The target is a bacterial protein containing a chromosomal replication initiator DnaA C-terminal domain.

Target sequence: MPDHIHKEIPQQRSLGKSVEPEKVLEKAAGILNCDLDDIRHLRRISRSTKDDRDLLVYLIWKTCMLPNKGTGRLFGMTYSAVSHILSSMRTRMQKEYDLRAKYKHIYSLCKM

Starting nanobody, numbered sequentially rather than by an antibody scheme: QVQLQESGGGLVQAGGSLRLSCVASGRISSSATMVWFRQAPGKERKFVAAIKRTRANSAESVKGRFTISRDNAKNTVHLQMNSLKPEDTAVYYCHSVDFSTLEAYWGKGTQVTVSS

Computed backbone of the complex, before any changes:
């Protein structure tokens, strides 16, 4: 009786121990003094909270290598909202020195 | 240049309390974020708590046990640590960052050791 041998899908990199998106997000949001519950649940957030949210979305996408759907689940938003934020942030990082410097500072603290 | 100096660390039994202080040698902007990090031997430096103006946040592992507070008149930040556990053993570092100016400072750290 022949049986078909099912190959397991190869496991993703073992980098899960070195990159934990929820822990990175907790650290980065804490440093920014940003309330994640507000970001996830409030219908209206201040411009400064929106700017911090967008920076956090960019950071998580860039450092944790999550697809946009995975990033969206962390923030309680759709794939297309994440995609819009990332497109905007990429442009802003090229043009805005202060934003880029703020990002680099947060990034360095998260990689400590 | 501003120097940050932590104090109040030491040896304490599990369940005990300590109060850490971080004093700045010069003026720190009232809009600066003050942060406590901790680092156990061989581990990455981890976020503990932060305060900016009146809003405080803390890591999930310390919520309900640690409270950060700030006295701008005295250029001092405190970390009240209650219900201490052996896993809280670390060097605790004070950090200041003003995201509008990008000025940032680190303290030298204070050792906290929690014995069972």
């Amino acid at each position: 009786m022949p049986d078909h041998i099912h190959k397991e899908i190869p496991q993703q990199r073992s980098l899960g121990k070195s990159v934990e998106p929820e822990k990175v997000l907790e650290k980065a949001a804490g440093i920014l003094n940003c309330d994640l519950d507000d970001i996830r649940h409030l219908r209206r957030i201040s411009r400064s909270t929106k700017d911090d949210r967008d920076l956090l979305v960019y950071l998580i996408w860039k450092t944790c290598m999550l697809p946009n759907k995975g990033t969206g689940r962390l923030f309680g938003m759709t794939y297309s909202a994440v995609s819009h934020i990332l497109s905007s942030m990429r442009t802003r990082m090229q043009k805005e020195y202060d934003l880029r410097a703020k990002y680099k500072h947060i990034y360095s603290l998260c990689k400590m | 240049q501003v120097q940050l100096q932590e104090s109040g660390g030491g040896l304490v039994q599990a369940g005990g309390s300590l109060r850490l202080s971080c004093v700045a040698s010069g003026r720190i902007s009232s809009s600066a974020t003050m942060v406590w990090f901790r680092q156990a031997p061989g581990k990455e430096r981890k976020f503990v708590a932060a305060i900016k103006r009146t809003r405080a946040n803390s890591a999930e592992s310390v919520k309900g046990r640690f409270t950060i507070s700030r006295d701008n008149a005295k250029n001092t930040v405190h970390l009240q640590m209650n219900s201490l556990k052996p896993e809280d053993t670390a060097v605790y570092y004070c950090h200041s960052v003003d995201f509008s100016t990008l000025e940032a400072y680190w303290g030298k750290g204070t050792q906290v050791t929690v014995s069972s």

All structures and binding outcomes here are computed predictions, and none has been measured in an assay.

The first variant combines I51W and R55I in the binder's CDR2 with F99T and L102A in CDR3. In the starting design, the initial baseline, Ile51 grazes target Asn33, while Arg55 hydrogen-bonds to Asn33 and forms a salt bridge with Asp35. Phe99 rests against target Ile31, Leu32, Lys102, His105 and Ile106, and Leu102 against Ala101 and Lys102. The variant's affinity is estimated to be far lower than the baseline's. No reliable binding arrangement emerges. Shrinking the CDR3 side chains plausibly removes hydrophobic contact, but no single replacement can be blamed.

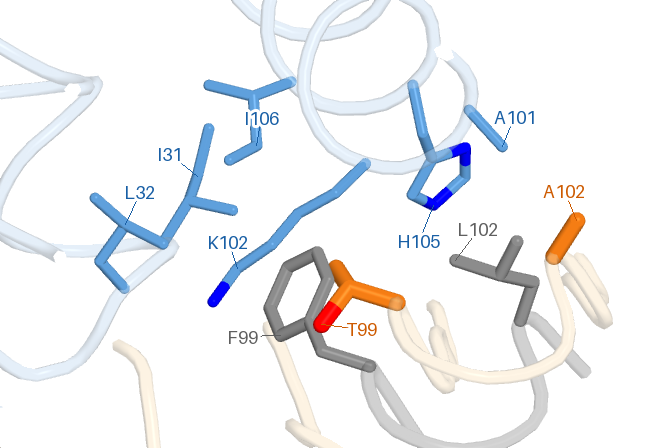
F99T and L102A beside target Ile31, Leu32, Ala101, Lys102, His105 and Ile106, with old side chains gray, new ones orange and target residues blue. Each close-up shows one of several predicted models, with close polar atoms joined by dashes; only those that persist from model to model count as bonds in the text.

A50H replaces a CDR2 alanine that lightly touches target Gly30 and Asn33. This replacement is predicted to weaken binding greatly. The binder can no longer be placed with confidence, which suggests that an imidazole ring is too bulky so close to the target's backbone.

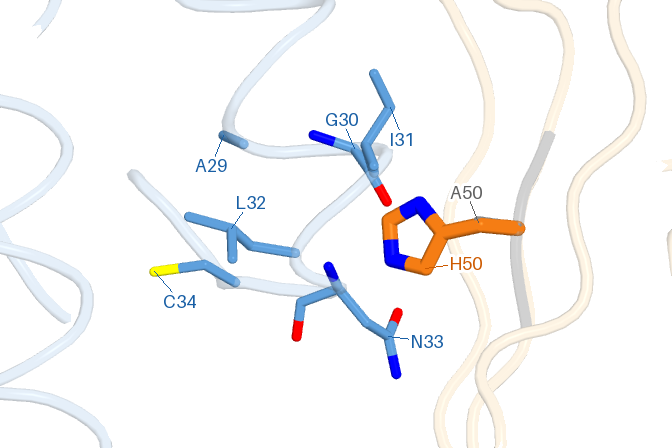
A50H laid onto the earlier design's pose, near target Ala29 through Cys34.

Next come K52V, A59V and F99P. Binder Lys52 lies against target Asn33, Ala59 brushes Glu26, and Phe99 covers the helical patch around Ile31 and Ile106. The predicted binding verdict is strongly unfavorable. The complex is again too uncertain to interpret. Proline removes the aromatic ring and constrains the CDR3 backbone, either of which could matter, as could the valines.

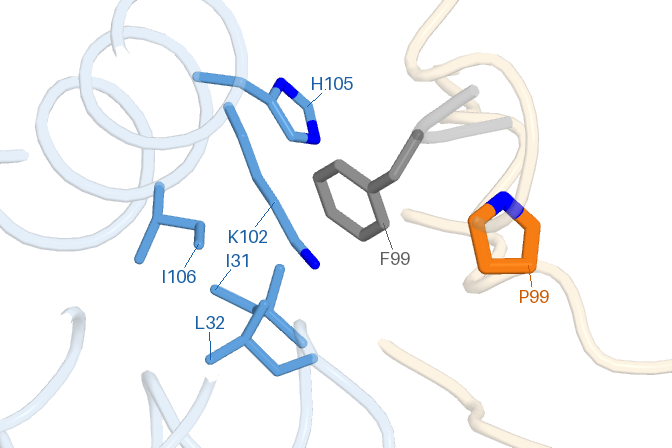
F99P beside target Ile31, Leu32, Lys102, His105 and Ile106.

N57M, S100R and L102M alter a CDR2 asparagine that hydrogen-bonds to target Asn33, a CDR3 serine with no persistent contact, and the leucine beside target Ala101 and Lys102. With these introduced, predicted affinity rises, and the variant becomes the baseline. Met57 trades the hydrogen bond for packing against target Gly30 and Asn33, while Met102 keeps the leucine's partners and also reaches His105. Arg100 makes no lasting contact. The flexible methionines may fit the surface more closely, although their contributions cannot be separated.

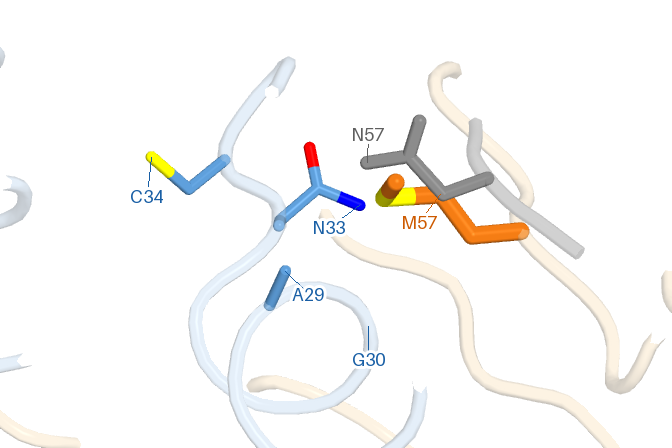
N57M beside target Ala29, Gly30, Asn33 and Cys34.

R55S, F99Y and M102W are evaluated together. Binder Arg55 engages target Asn33 and Asp35, Phe99 contacts Ile31, Lys102, His105 and Ile106, and Met102 lies along Ala101, Lys102 and His105. The result is predicted to be a much looser binder than the baseline. Ser55 keeps hydrogen bonds to Asn33 but loses the salt bridge. Tyr99 exchanges Ile31 for Leu32 and hydrogen-bonds to target His105, while binder His95 loses its own bond to that residue. Trp102 gives up His105 and touches target Asp98. The larger aromatics may disturb the fit around His105.

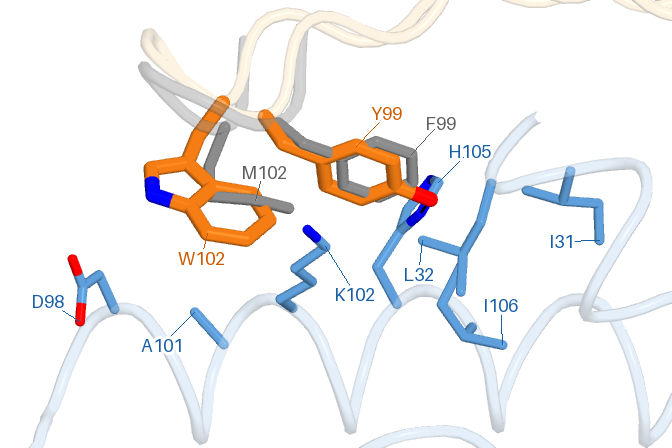
F99Y and M102W beside target Ile31, Leu32, Asp98, Ala101, Lys102, His105 and Ile106.

V97I lengthens a CDR3 side chain that leans on target His105. This variant's affinity is estimated to be close to that of the baseline, which stays in place. Ile97 touches the same histidine and finds no new partner, so the extra carbon apparently adds little.

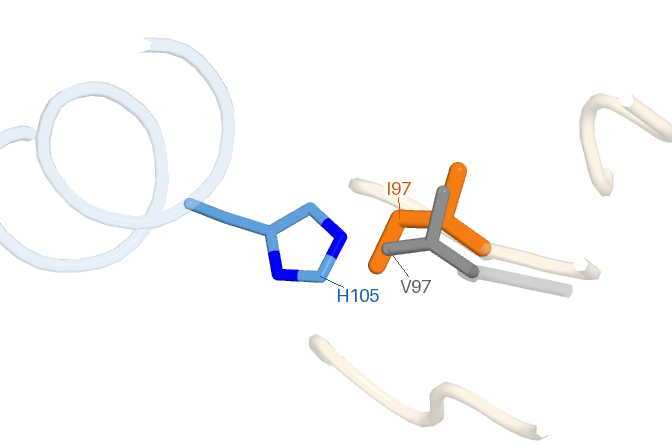
V97I beside target His105.

The next variant carries M57N, V97F and T101N. Binder Met57 contacts target Gly30 and Asn33, Val97 contacts His105, and Thr101 has no regular partner. The set is predicted to weaken binding. Asn57 hydrogen-bonds to the Gly30 backbone, Phe97 stays against His105, and Asn101 remains unengaged. Meanwhile, binder Phe99 loses target Ile31 and binder Met102 loses His105. The new ring may crowd its CDR3 neighbors, though removing Met57 could also contribute.

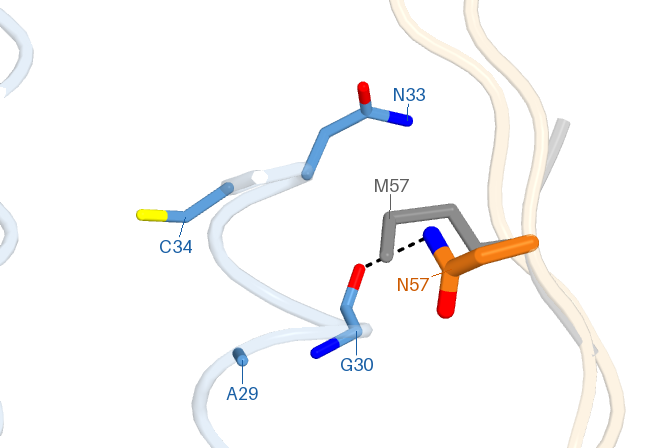
M57N beside target Ala29, Gly30, Asn33 and Cys34.

R55N and S58H in CDR2 are joined by V97I and A104S in CDR3. Binder Arg55 bonds to target Asn33 and Asp35, Ser58 skims Glu26, Val97 rests on His105, and Ala104 just reaches that histidine. The predicted verdict is favorable, and all four replacements enter the baseline. Asn55 retains the hydrogen bonds and packing with Asn33, so the Asp35 salt bridge appears dispensable. His58 has no stable contact, Ile97 and Ser104 behave like their predecessors, and framework Phe37 gains target Lys27. The contacts do not clearly explain the gain.

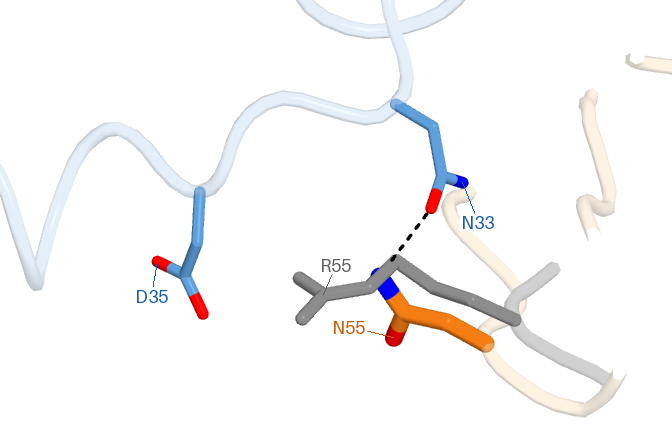
R55N beside target Asn33 and Asp35.

K52S, I97S and F99M replace the lysine against target Asn33, the isoleucine against His105 and the ring spanning Ile31, Leu32, Lys102, His105 and Ile106. With them in place, predicted affinity falls sharply. Ser52 and Ser97 hydrogen-bond to Asn33 and His105 respectively, but binder His95 loses its bond to His105, and Met99 misses Ile31 and Leu32. The new polar contacts probably cannot repay the lost hydrophobic coverage.

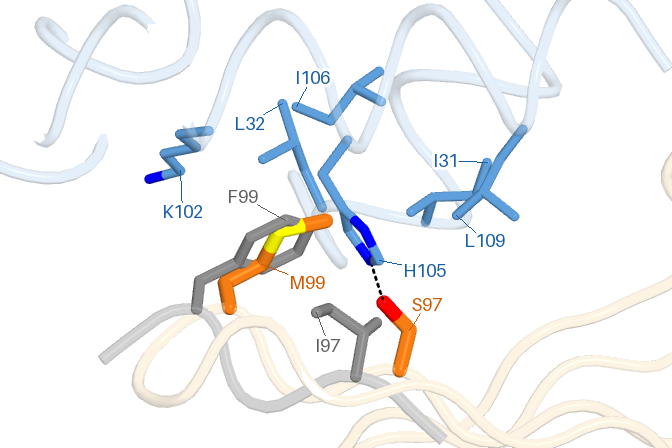
F99M and I97S beside target Ile31, Leu32, Lys102, His105, Ile106 and Leu109.

Under evaluation next are T33I, A50N and F99V. Thr33, in the binder's CDR1, grazes target Gly30, Ile31 and Asn33, Ala50 grazes Gly30, and Phe99 occupies its usual patch. The resulting binder is expected to be much looser than the baseline. Ile33 settles against target Leu32 and Asn33, and Asn50 hydrogen-bonds to Asn33 and the Gly30 backbone. Val99, however, retains only Lys102. Valine seems too short for this patch, although the other replacements may share the cost.

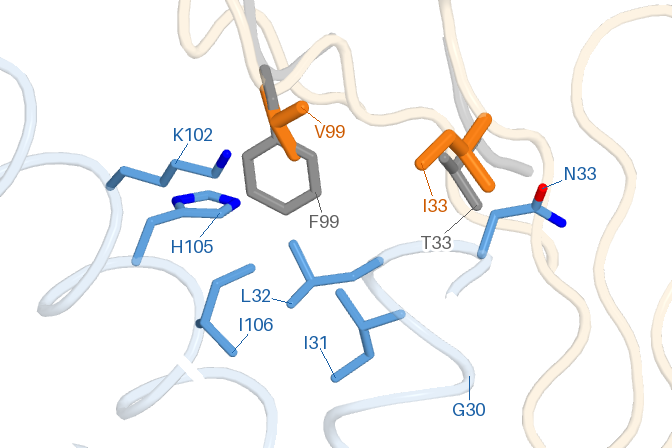
F99V and T33I beside target Gly30 through Asn33, Lys102, His105 and Ile106.

F99I alone replaces the ring that contacts target Ile31, Leu32, Lys102, His105 and Ile106. The variant's affinity is estimated to be far below the baseline's. Ile99 keeps Leu32 and Lys102 but loses the rest. This isolates position 99 and suggests that hydrophobicity is not enough: the patch seems to need the reach and flat face of a phenyl ring.

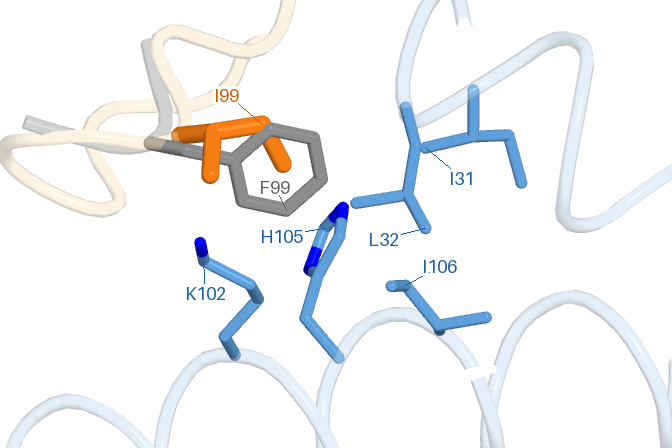
F99I beside target Ile31, Leu32, Lys102, His105 and Ile106.

A50S adds a hydroxyl to the CDR2 alanine that brushes target Gly30. It is predicted to strengthen binding and is carried forward. Ser50 hydrogen-bonds to Asn33 and the Gly30 backbone, while binder Phe37, Asn55 and Met57 give up some packing. Serine appears small enough for a site that does not accommodate histidine, and its polarity may suit the nearby backbone.

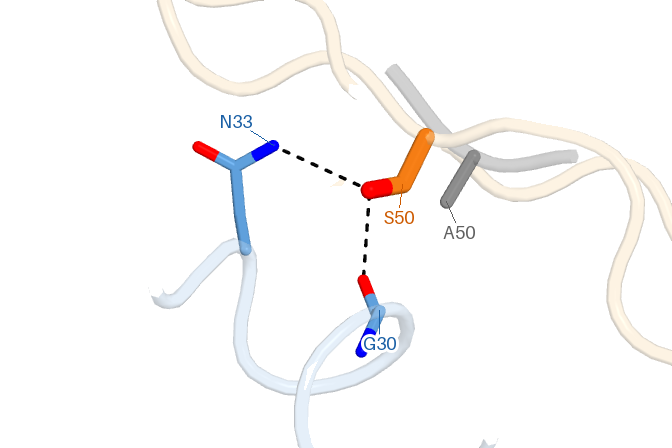
A50S beside target Gly30 and Asn33.

K52G, N55E, M57F and F99M follow. Binder Lys52 and Asn55 both engage target Asn33, Met57 now lies along Asn33, Cys34 and Asp35, and Phe99 holds the helical patch. The computed verdict is strongly unfavorable. The binder shifts on the target: Gly52 scarcely reaches Asn33, Glu55 disengages, Phe57 moves to Glu26 and Lys27, and Met99 misses Ile31 and His105. Framework Arg45 also loses its backbone hydrogen bonds to target Lys27 and Met112. Loosening the CDR2 and CDR3 contacts together probably lets the binder slide.

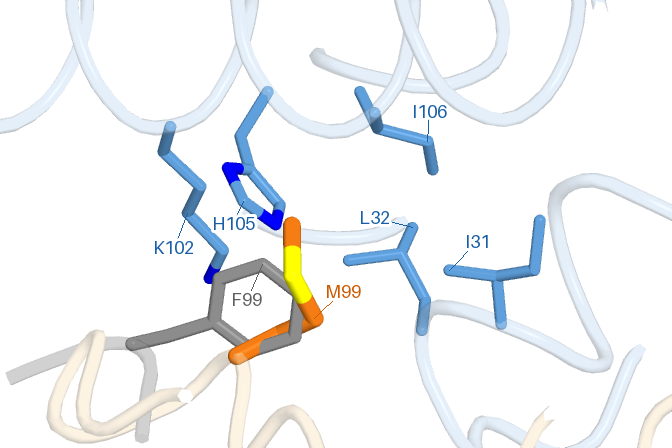
F99M beside target Ile31, Leu32, Lys102, His105 and Ile106.

S50E, N55D and I97T change the serine bonded to target Gly30 and Asn33, the asparagine bonded to Asn33, and the isoleucine on His105. Once they are introduced, predicted affinity drops steeply. No dependable arrangement is found. Glutamate may be too large for position 50, and both new acids could be repelled by target Asp35, but these explanations remain tentative.

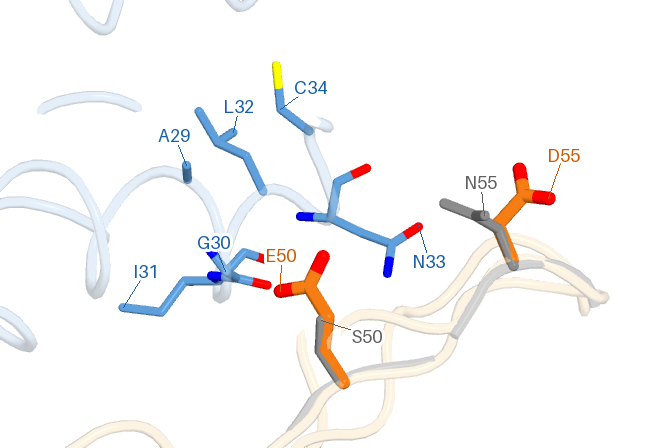
S50E and N55D laid onto the earlier design's pose, near target Ala29 through Cys34.

T33I, S50A and N55K are assessed together. Binder Thr33 lightly touches target Ile31 and Asn33, Ser50 bonds to Gly30 and Asn33, and Asn55 bonds to Asn33. The variant is predicted to be a looser binder than the baseline. Ile33 contacts Leu32 and Asn33, Ala50 makes no hydrogen bonds, and Lys55 keeps only the backbone-mediated bond along with some packing. Undoing A50S likely accounts for part of the decline.

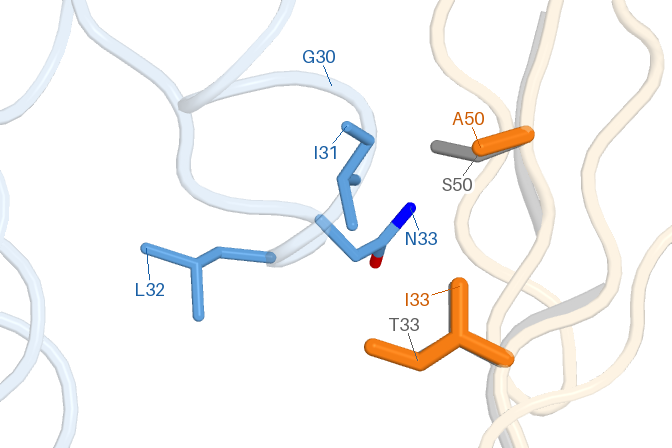
T33I and S50A beside target Gly30, Ile31, Leu32 and Asn33.

S50G removes the side chain that hydrogen-bonds to target Asn33 and the Gly30 backbone. This variant's affinity is estimated to be about the same as the baseline's, so serine stays. Gly50 only grazes Asn33, while binder Asn55 regains its packing there. The serine's bonds are therefore probably not essential. Glycine may compensate by allowing a closer fit, though the contacts do not settle why both fare better than alanine.

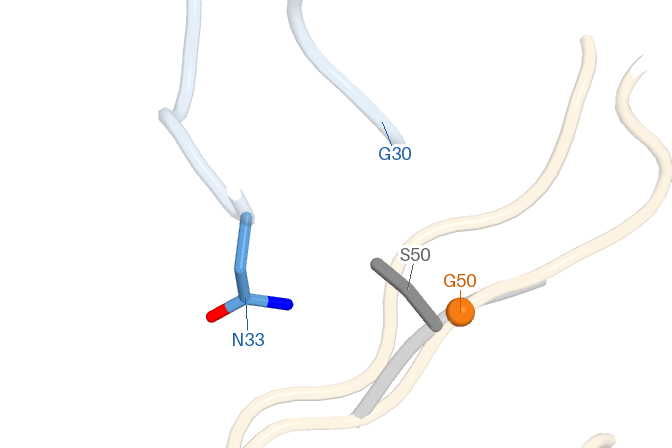
S50G beside target Gly30 and Asn33.

The best design overall carries A50S, R55N, N57M, S58H, V97I, S100R, L102M and A104S. It is predicted to bind far better than the starting nanobody, with a confidently modelled interface.

Final sequence: QVQLQESGGGLVQAGGSLRLSCVASGRISSSATMVWFRQAPGKERKFVASIKRTNAMHAESVKGRFTISRDNAKNTVHLQMNSLKPEDTAVYYCHSIDFRTMESYWGKGTQVTVSS

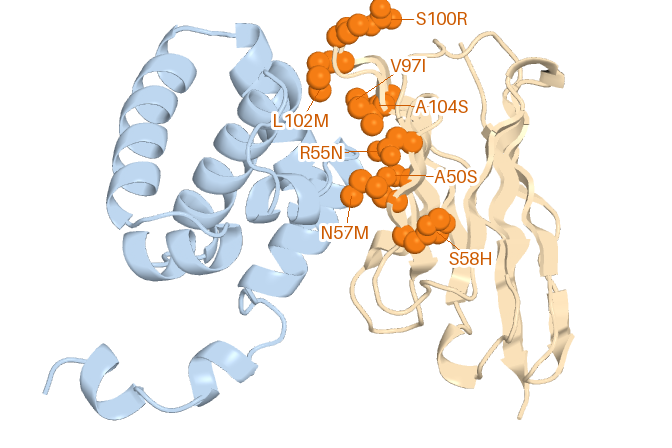
The final complex, with the target pale blue, the binder pale orange and side chains that differ from the start as orange spheres.

The predictions favor keeping binder Phe99 against target Ile31, Leu32, Lys102, His105 and Ile106. Every variant that replaces it fares far worse, although only isoleucine is tested alone. Around target His105, they favor moderately sized hydrophobic side chains, valine or isoleucine at binder position 97 and methionine at 102, with the His95 hydrogen bond intact.

Facing target Gly30 and the Asn33 loop, the predictions favor serine or glycine at binder position 50. Lys52, a hydrogen-bonding Asn55 and a flexible Met57 complete this region, though none is tested in isolation, and a salt bridge to target Asp35 appears optional.

The framework contacts are untested but persist in the best design. Binder Phe37, Phe47 and Trp106 together cover target Lys27, Gly30, Ile31, Leu109 and Met112, while Arg45 and Glu60 make backbone hydrogen bonds. The predictions argue against bulk at binder position 50, against trading CDR3 packing for extra hydrogen bonds and, less firmly, against acidic residues facing the Asn33 loop.